Interviewer: The target is a DUF488 domain-containing protein.

Target sequence: MTDRIRTRRIHDPVSDDDGYRVLVDRVWPRGISKQAAALDEWCRELAPSTELRKWFGHDPERWQGFREAYRDELAQCPEALSRLMEQMEKGRVTLLYSASDREHNQAVVLAEVLAQEWAETMGPNESSSPVCYADQVRDTGANRG

Starting minibinder: MYLLVEVKKKGNPSEYLQVNLEVDEEGNGEIEPAYVDNEELVKRLKKLVYEFIKKNKKFTKEELEEFLKSKYDEDYIIIVDDLDYFQ

Predicted structure:
């Protein structure tokens, strides 16, 4: 699994490990200043449509329908997805959301989409995967000569 | 009544704003800036919204949206929608 993408609530404290911080809500979170959010990007283009969000209404019975419809919406935004993929090449991207449900929100679905596209881009042609390190020489500054 | 008002100028990301509008049962309105890059944009929007509310005891989000669209030129996108933070 890639560690290049994760989700966090925007209300969680900013972490040095967040990397590129992207808010994926259309509506700005109440009570959070622009400075406190410390965003690198507010990506409204990838947030679910207002109609889809209202239809979902955070109803667990609609979660699978929401996932499918939102993935269809994301397929219409290749430029925004590409921009996030470029950031994933540089380091971690943290998708931020304001919803209280940490498991059933748009950021979870977007993370799945990006992770899938990352794996397809990182297929056999990408050598960033670690190899077995059972006997890796530790570089402690000792003489290697 | 809780509404989201969004004003965006095409091709200029720094002319974007989002405000929350709360109107009580007596027709008093309170505008809370949610996202602002330009204080003059907020000031302009506040003036227009208060003007509208003063003249209209009851209104729909569509009526406010059409009023605001009449005050901005075609380079602006105006959206008035229900604020669903609380749903």
């Amino acid at each position: 699994m890639t560690d290049r993408i994760r989700t966090r609530r925007i209300h969680d404290p900013v972490s040095d490990d967040d990397g590129y911080r992207v808010l994926v809500d259309r509506v700005w979170p109440r009570g959070i200043s622009k400075q406190a959010a410390a965003l690198d990007e507010w990506c409204r283009e990838l947030a679910p449509s207002t109609e889809l969000r209202k239809w979902f209404g955070h109803d667990p019975e609609r979660w699978q329908g929401f996932r499918e419809a939102y993935r269809d919406e994301l397929a219409q935004c290749p430029e925004a997805l590409s921009r996030l993929m470029e950031q994933m090449e540089k380091g971690r991207v943290t998708l931020l959301y304001s919803a209280s449900d940490r498991e059933h929100n748009q950021a979870v679905v977007l993370a799945e989409v990006l992770a899938q596209e990352w794996a397809e881009t990182m297929g056999p042609n990408e050598s960033s995967s670690p190899v077995c390190y059972a006997d890796q020489v530790r570089d402690t500054g000792a003489n290697r000569g | 009544m809780y509404l989201l008002v969004e004003v965006k100028k095409k091709g200029n990301p720094s002319e974007y704003l989002q405000v929350n509008l709360e109107v009580d049962e007596e027709g008093n309105g309170e505008i809370e800036p949610a996202y602002v890059d330009n204080e003059e944009l907020v000031k302009r929007l506040k003036k227009l919204v208060y003007e509208f509310i003063k003249k209209n005891k009851k209104f729909t989000k569509e009526e406010l949206e059409e009023f605001l669209k009449s005050k901005y030129d075609e380079d602006y996108i105006i959206i008035v929608d229900d604020l669903d933070y609380f749903q």

Designer: All the structures and outcomes here are computed predictions, not measurements.

Interviewer: The first trial pairs K46M with E65K. What happens?

Designer: The pair is predicted to be beneficial and becomes the running best. These residues, in the binder's first and second helices, make no lasting target contact before or after, so any effect is presumably indirect. Elsewhere, binder Tyr2 and Tyr85 gain contacts with the target, while Gln18 and Ala34 lose some.

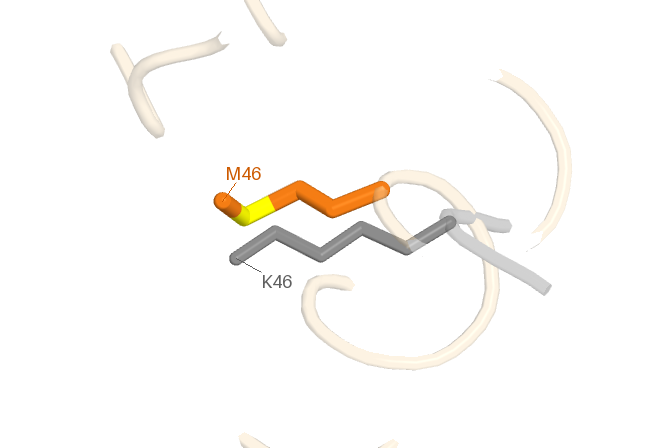
K46M, with no target residue near enough to draw; close-ups show old side chains in gray, new ones in orange and target residues in blue. Throughout, dashed lines are the polar contacts of just the one model drawn; the description keeps to bonds found in a majority of the models.

Interviewer: What about Y85E with F86H?

Designer: They are predicted to weaken binding greatly, leaving no reliable placement for the binder. In its tail, Tyr85 rests against target Lys54 and hydrogen-bonds through its backbone to Arg53, while Phe86 lies against target Arg26, Val27 and Thr50. More polar replacements probably cover these surfaces poorly, though I can't apportion blame.

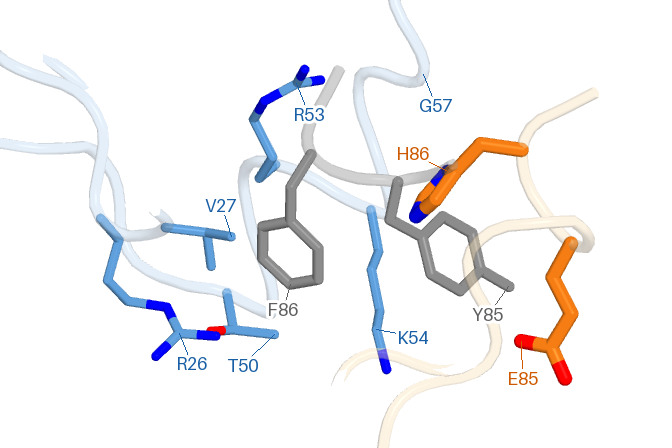
Y85E and F86H overlaid on the earlier pose, near target Arg26, Val27, Thr50, Arg53 and Lys54.

Interviewer: How does A34L fare?

Designer: It is predicted to be deleterious. Ala34, in a binder loop, grazes target Trp28, whereas leucine leans on target Arg30 and the binder shifts. Some contacts form, but binder Tyr2 loses target Arg30 and Phe86 loses target Arg26. The extra bulk seems to displace the binder.

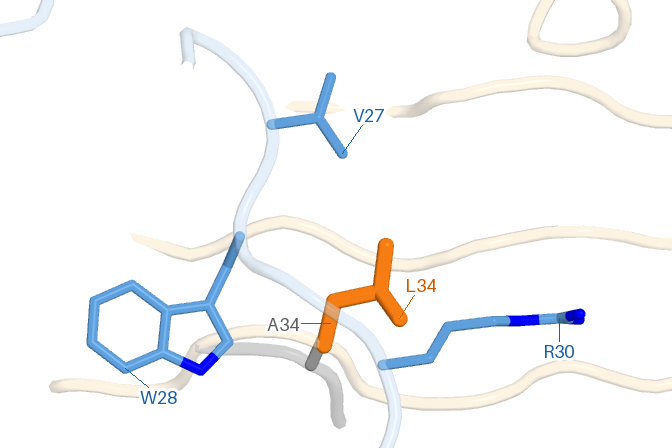
A34L beside target Val27, Trp28 and Arg30.

Interviewer: And L4R together with Q87H?

Designer: Predicted binding weakens sharply, with no dependable docking. Leu4, on the binder's first strand, sits against target Val27, and the terminal Gln87 makes a backbone hydrogen bond to target His58. Histidine could in principle keep that bond, so I suspect the charge introduced beside a nonpolar valine, but neither substitution is isolated.

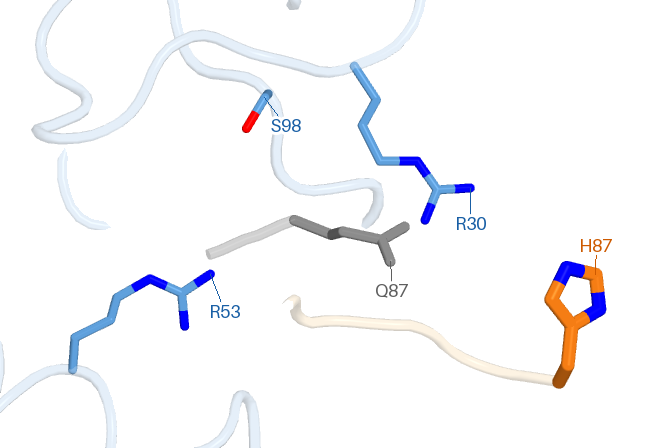
Q87H overlaid on the earlier pose, near target Arg30, Arg53 and Ser98.

Interviewer: What comes of L4E with Q18L?

Designer: This combination is predicted to be strongly deleterious, and no convincing complex emerges. Glutamate puts the opposite charge by target Val27. Meanwhile Gln18, on the binder's second strand, lies against target Trp28 and hydrogen-bonds to its backbone, a bond leucine's side chain cannot make. Either change could be responsible.

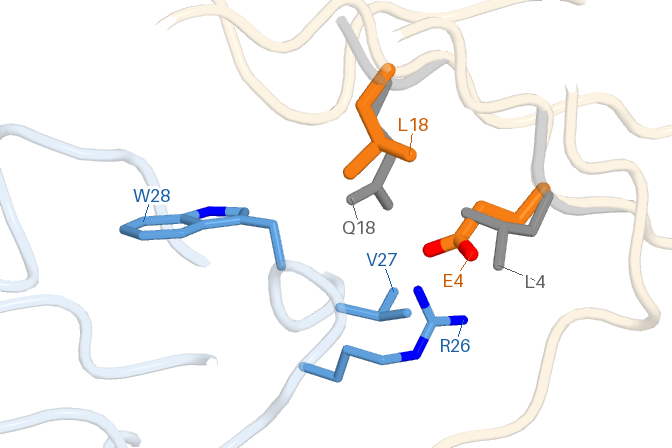
L4E and Q18L overlaid on the earlier pose, with target Arg26, Val27 and Trp28.

Interviewer: Next come Y16D and Y35M.

Designer: Together they are predicted to weaken binding severely, and the binder's position becomes uncertain. Both tyrosines sit in binder loops, Tyr16 against target Trp42 and Arg44, and Tyr35 against target Trp28, Lys34 and Trp42. Broad rings suit tryptophans and long basic side chains, and a short acid and a flexible methionine probably cannot replace both.

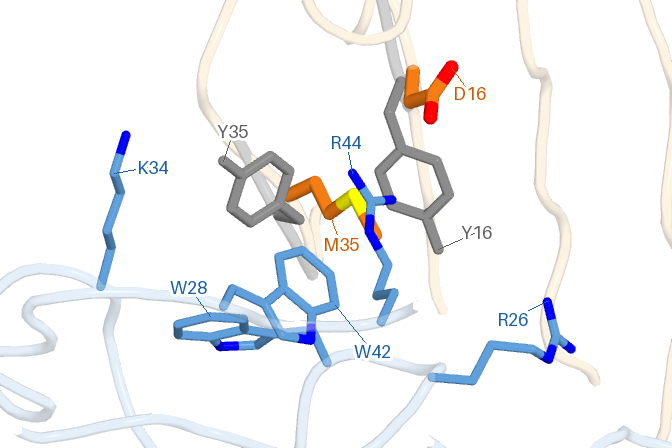
Y16D and Y35M overlaid on the earlier pose, near target Trp28, Lys34, Trp42 and Arg44.

Interviewer: What does Y35W do alone?

Designer: The substitution is predicted to be deleterious. Tryptophan keeps the tyrosine's partners and also reaches target Leu39. However, binder Asp37 loses its salt bridge to target Lys34, and binder Phe86 leaves target Thr50, even as Gln18 and Ala34 regain contacts. The larger ring may disturb the surrounding fit.

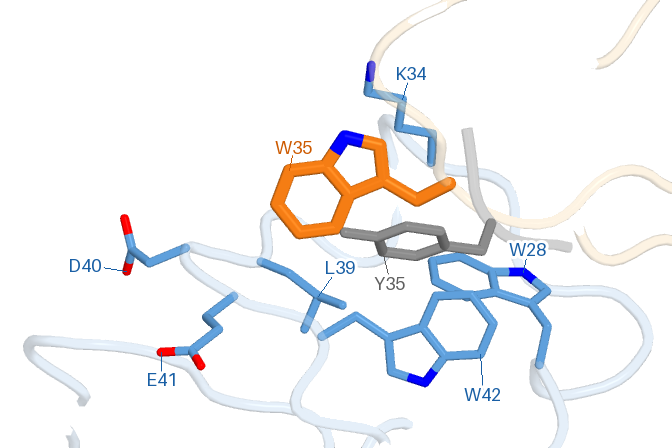
Y35W with the old binder overlaid on the new pose, near target Trp28, Lys34, Leu39 and Trp42.

Interviewer: How about Y2I?

Designer: It is predicted to strengthen binding, so it joins the running best. Both side chains lie against target Arg30 from the binder's first strand, but with isoleucine present, binder Glu22 also forms a salt bridge to that arginine. The smaller residue may leave room for the charges to meet.

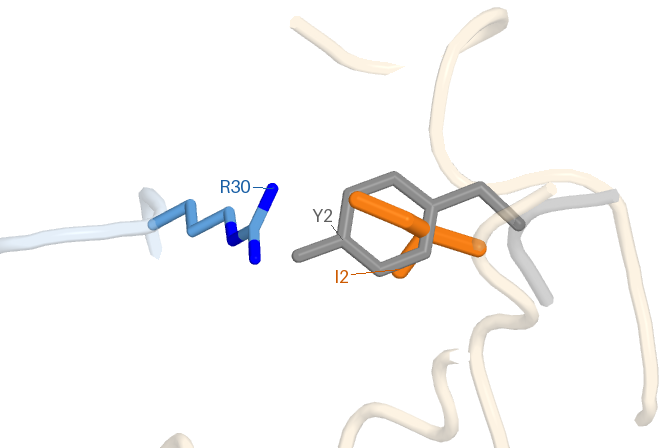
Y2I beside target Arg30.

Interviewer: What is the result for D81E?

Designer: A large weakening of binding is predicted, with no trustworthy bound arrangement. Asp81, on the binder's fourth strand, forms a salt bridge with target Lys54. Glutamate keeps the charge but adds a methylene, so reach or local geometry may matter, though the contacts don't explain so large an effect.

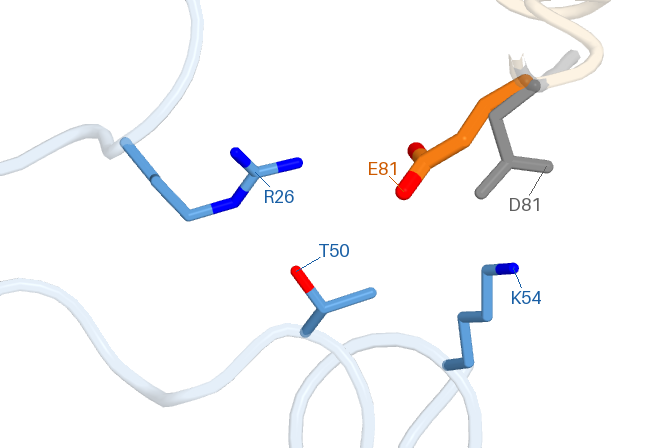
D81E overlaid on the earlier pose, near target Arg26, Thr50 and Lys54.

Interviewer: And I79F, on that same strand?

Designer: That is predicted to be neutral, and the running best stands. Binder Ile79 only brushes target Arg26, while phenylalanine reaches target Thr50. Binder Glu6 gains a salt bridge to target Arg44, but binder Lys8 also comes near that positive charge, so the effects may cancel.

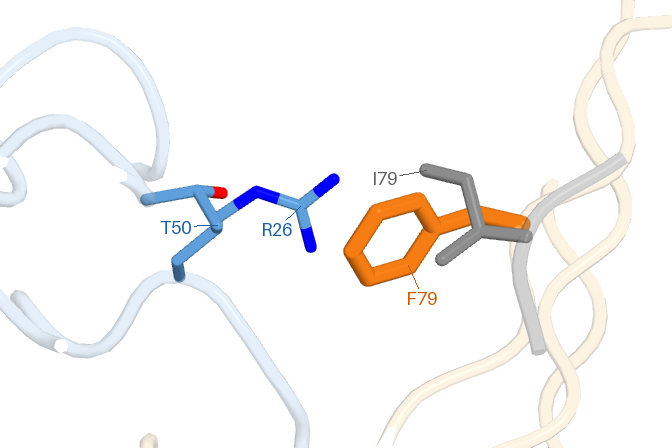
I79F beside target Arg26 and Thr50.

Interviewer: What happens with E6Q?

Designer: It is predicted to be highly deleterious. Glu6, on the binder's first strand, forms a salt bridge with target Arg26. Glutamine holds no steady contact, and the binder docks differently. Since the two side chains are similar in size, the negative charge probably anchors this arrangement.

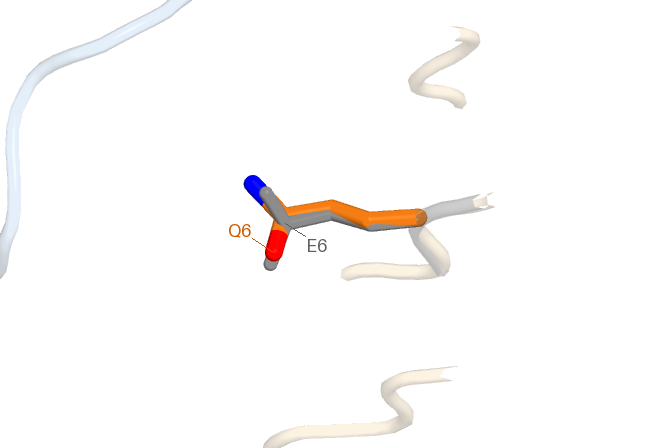
E6Q with the old binder overlaid on the new pose, and no target residue near enough to draw.

Interviewer: Now L4V.

Designer: Predicted binding is essentially unchanged, so it is not carried forward from this trial. Valine meets target Val27 as leucine does, and binder Gln87 adds a hydrogen bond to target Ser98. A smaller nonpolar side chain apparently serves this spot as well.

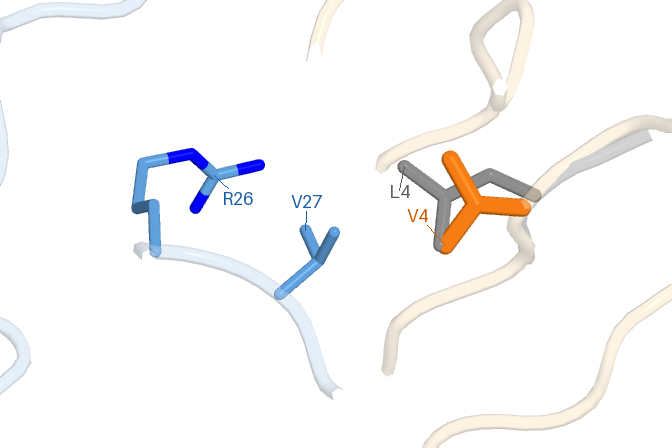
L4V beside target Arg26 and Val27.

Interviewer: What of I79V with F86G?

Designer: The pair is predicted to weaken binding drastically, and the model cannot settle on a complex. Binder Ile79 has only a glancing contact with target Arg26, but glycine removes the whole Phe86 ring from target Arg26, Val27 and Thr50. That is the likelier cause, although both trials altering Phe86 include another substitution.

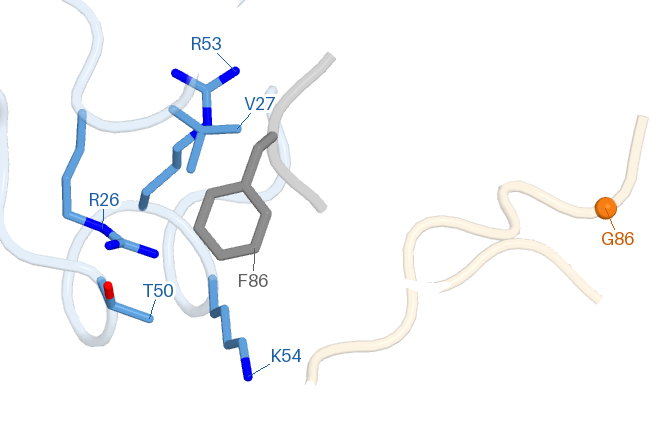
F86G overlaid on the earlier pose, near target Arg26, Val27 and Thr50.

Interviewer: How do I2W and N20W fare together?

Designer: They are predicted to be very deleterious, with no credible docking. Binder Ile2 rests on target Arg30, and Asn20, on the binder's second strand, just skims it. Tryptophans at both positions may overcrowd that arginine.

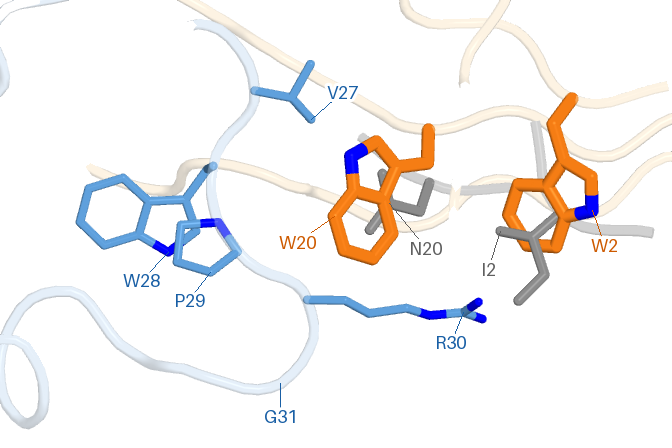
I2W and N20W near target Trp28, Pro29, Arg30 and Gly31.

Interviewer: What does K8E do?

Designer: This one is predicted to be beneficial and enters the running best. Lys8, on the binder's first strand, sits near the like charge of target Arg26. Glutamate removes that pairing and lightly touches target Arg44, which gains a salt bridge from binder Glu6. Relieving repulsion beside these arginines plausibly accounts for the gain.

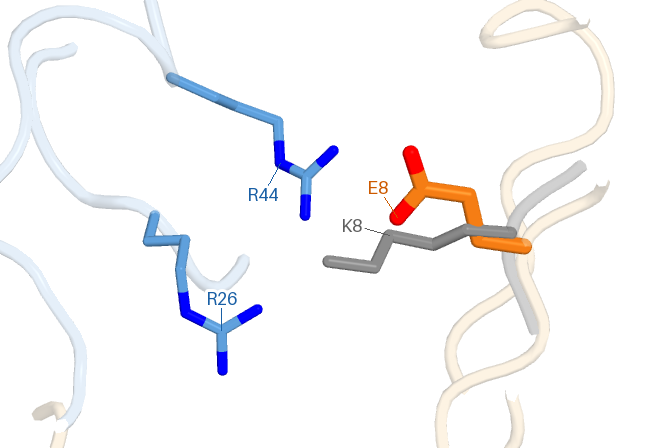
K8E near target Arg26 and Arg44.

Interviewer: And E22R?

Designer: Binding is predicted to weaken. On the binder's second strand, Glu22's salt bridge with target Arg30 gives way to positive charge facing positive charge, the likely cause. Binder Phe86 and Gln87 also lose hydrogen bonds to target Arg53 and Arg30, respectively.

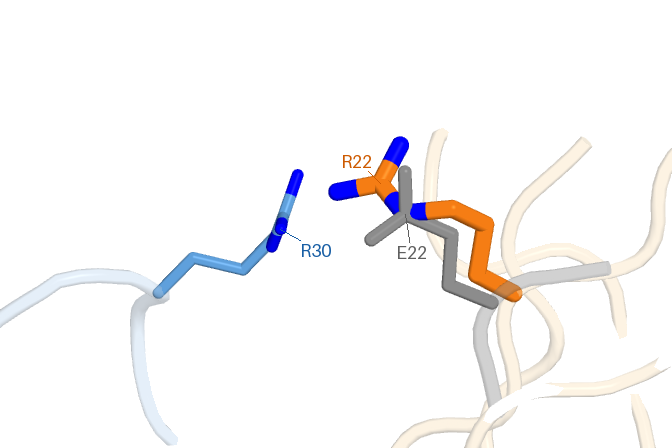
E22R beside target Arg30.

Interviewer: What if L4V and I79F are combined?

Designer: Together they are predicted to strengthen binding, and both pass into the running best. Binder Val4 stays on target Val27, and Phe79 now lies against both Arg26 and Thr50 of the target. The tail's hydrogen bonds to target Arg53 and Arg30 go here too, so they seem dispensable. Each substitution was neutral alone, but that was before K8E, so the gain could reflect either their pairing or the changed background.

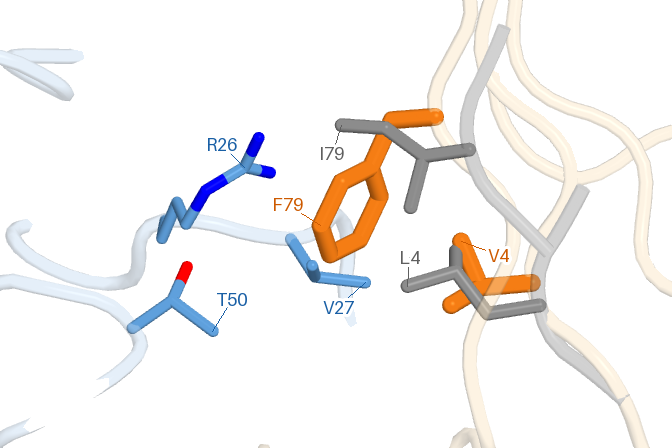
L4V and I79F with target Arg26, Val27 and Thr50.

Interviewer: How about L83W?

Designer: It is predicted to be strongly deleterious. Leu83, in the binder's tail, rests on target Arg30, while tryptophan spreads across target Val27, Trp28, Pro29 and Arg30. The contacts don't explain the drop, though the ring may be too bulky for this target loop.

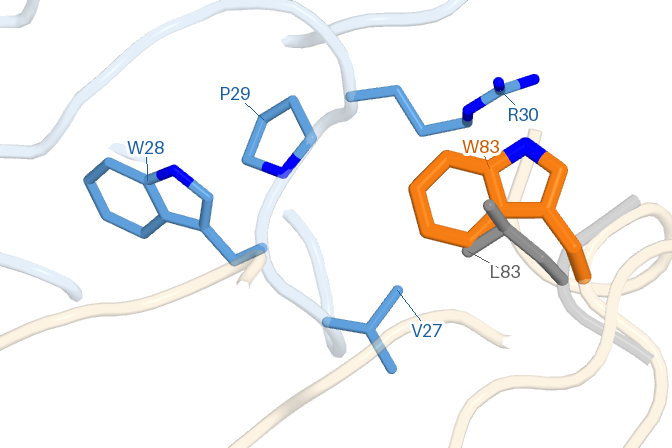
L83W against target Val27, Trp28, Pro29 and Arg30.

Interviewer: And A34E with Y85L?

Designer: The prediction is for much weaker binding. Binder Ala34's backbone hydrogen bond to target Trp28 disappears, and glutamate instead lies against target Arg30 and bonds to the backbone of Gly31. Binder Leu85 keeps the tyrosine's contact with target Lys54 and adds a backbone bond to Arg53. Recalling A34L, I suspect the larger residue at 34, but losing the ring at 85 could matter too.

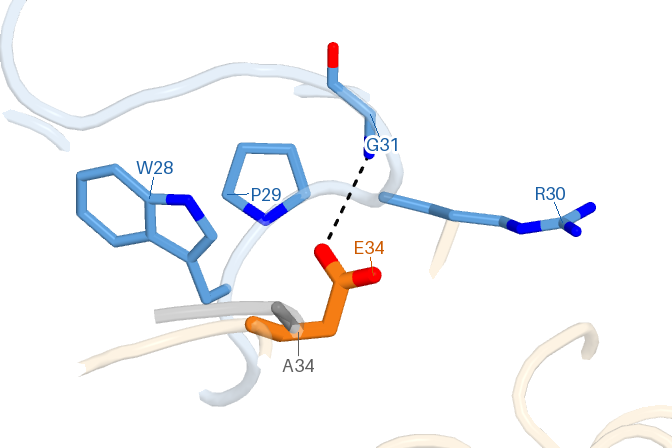
A34E near target Trp28, Pro29, Arg30 and Gly31.

Interviewer: Which design is best overall?

Designer: The one carrying Y2I, L4V, K8E, K46M, E65K and I79F. It is predicted to bind far better than the start, with a confidently modelled interface.

Its sequence is: MILVVEVEKKGNPSEYLQVNLEVDEEGNGEIEPAYVDNEELVKRLMKLVYEFIKKNKKFTKEELKEFLKSKYDEDYIIFVDDLDYFQ

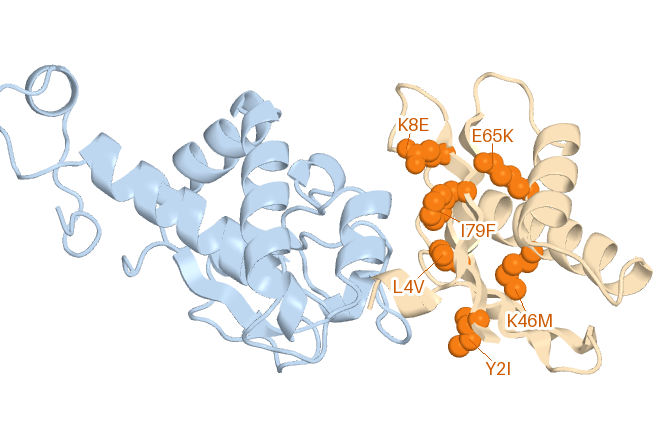
The final complex, with the target in pale blue, the binder in pale orange and side chains that differ from the start as orange spheres.

Interviewer: What does this target want from a binder?

Designer: The predictions favor acids facing its basic residues. Binder Glu6 pairs with target Arg26 and Arg44, Glu8 with Arg44, Glu22 and Glu32 with Arg30, Asp37 with Lys34, and Asp81 with Lys54. Glu6 appears to need its charge, and Asp81 its short length.

They also favor nonpolar side chains of fitting size: binder Ile2 and Leu83 against target Arg30, and valine or leucine at 4 against target Val27. Binder rings cover the broader surfaces, with Tyr16 and Tyr35 around the target's tryptophans, Phe79 and Phe86 by target Thr50, and Tyr85 on target Lys54. Binder Gln18 and a small Ala34 supply hydrogen bonds to target Trp28. The case for keeping Tyr16, Gln18, Tyr85 and Phe86 rests on their contacts and on paired substitutions.

The predictions argue against positive charge at binder positions 8 and 22, probably against either charge at 4, and against extra bulk at 34, 35 and 83. Around the target loop from Val27 to Arg30, a side chain that touches more does not necessarily fit better.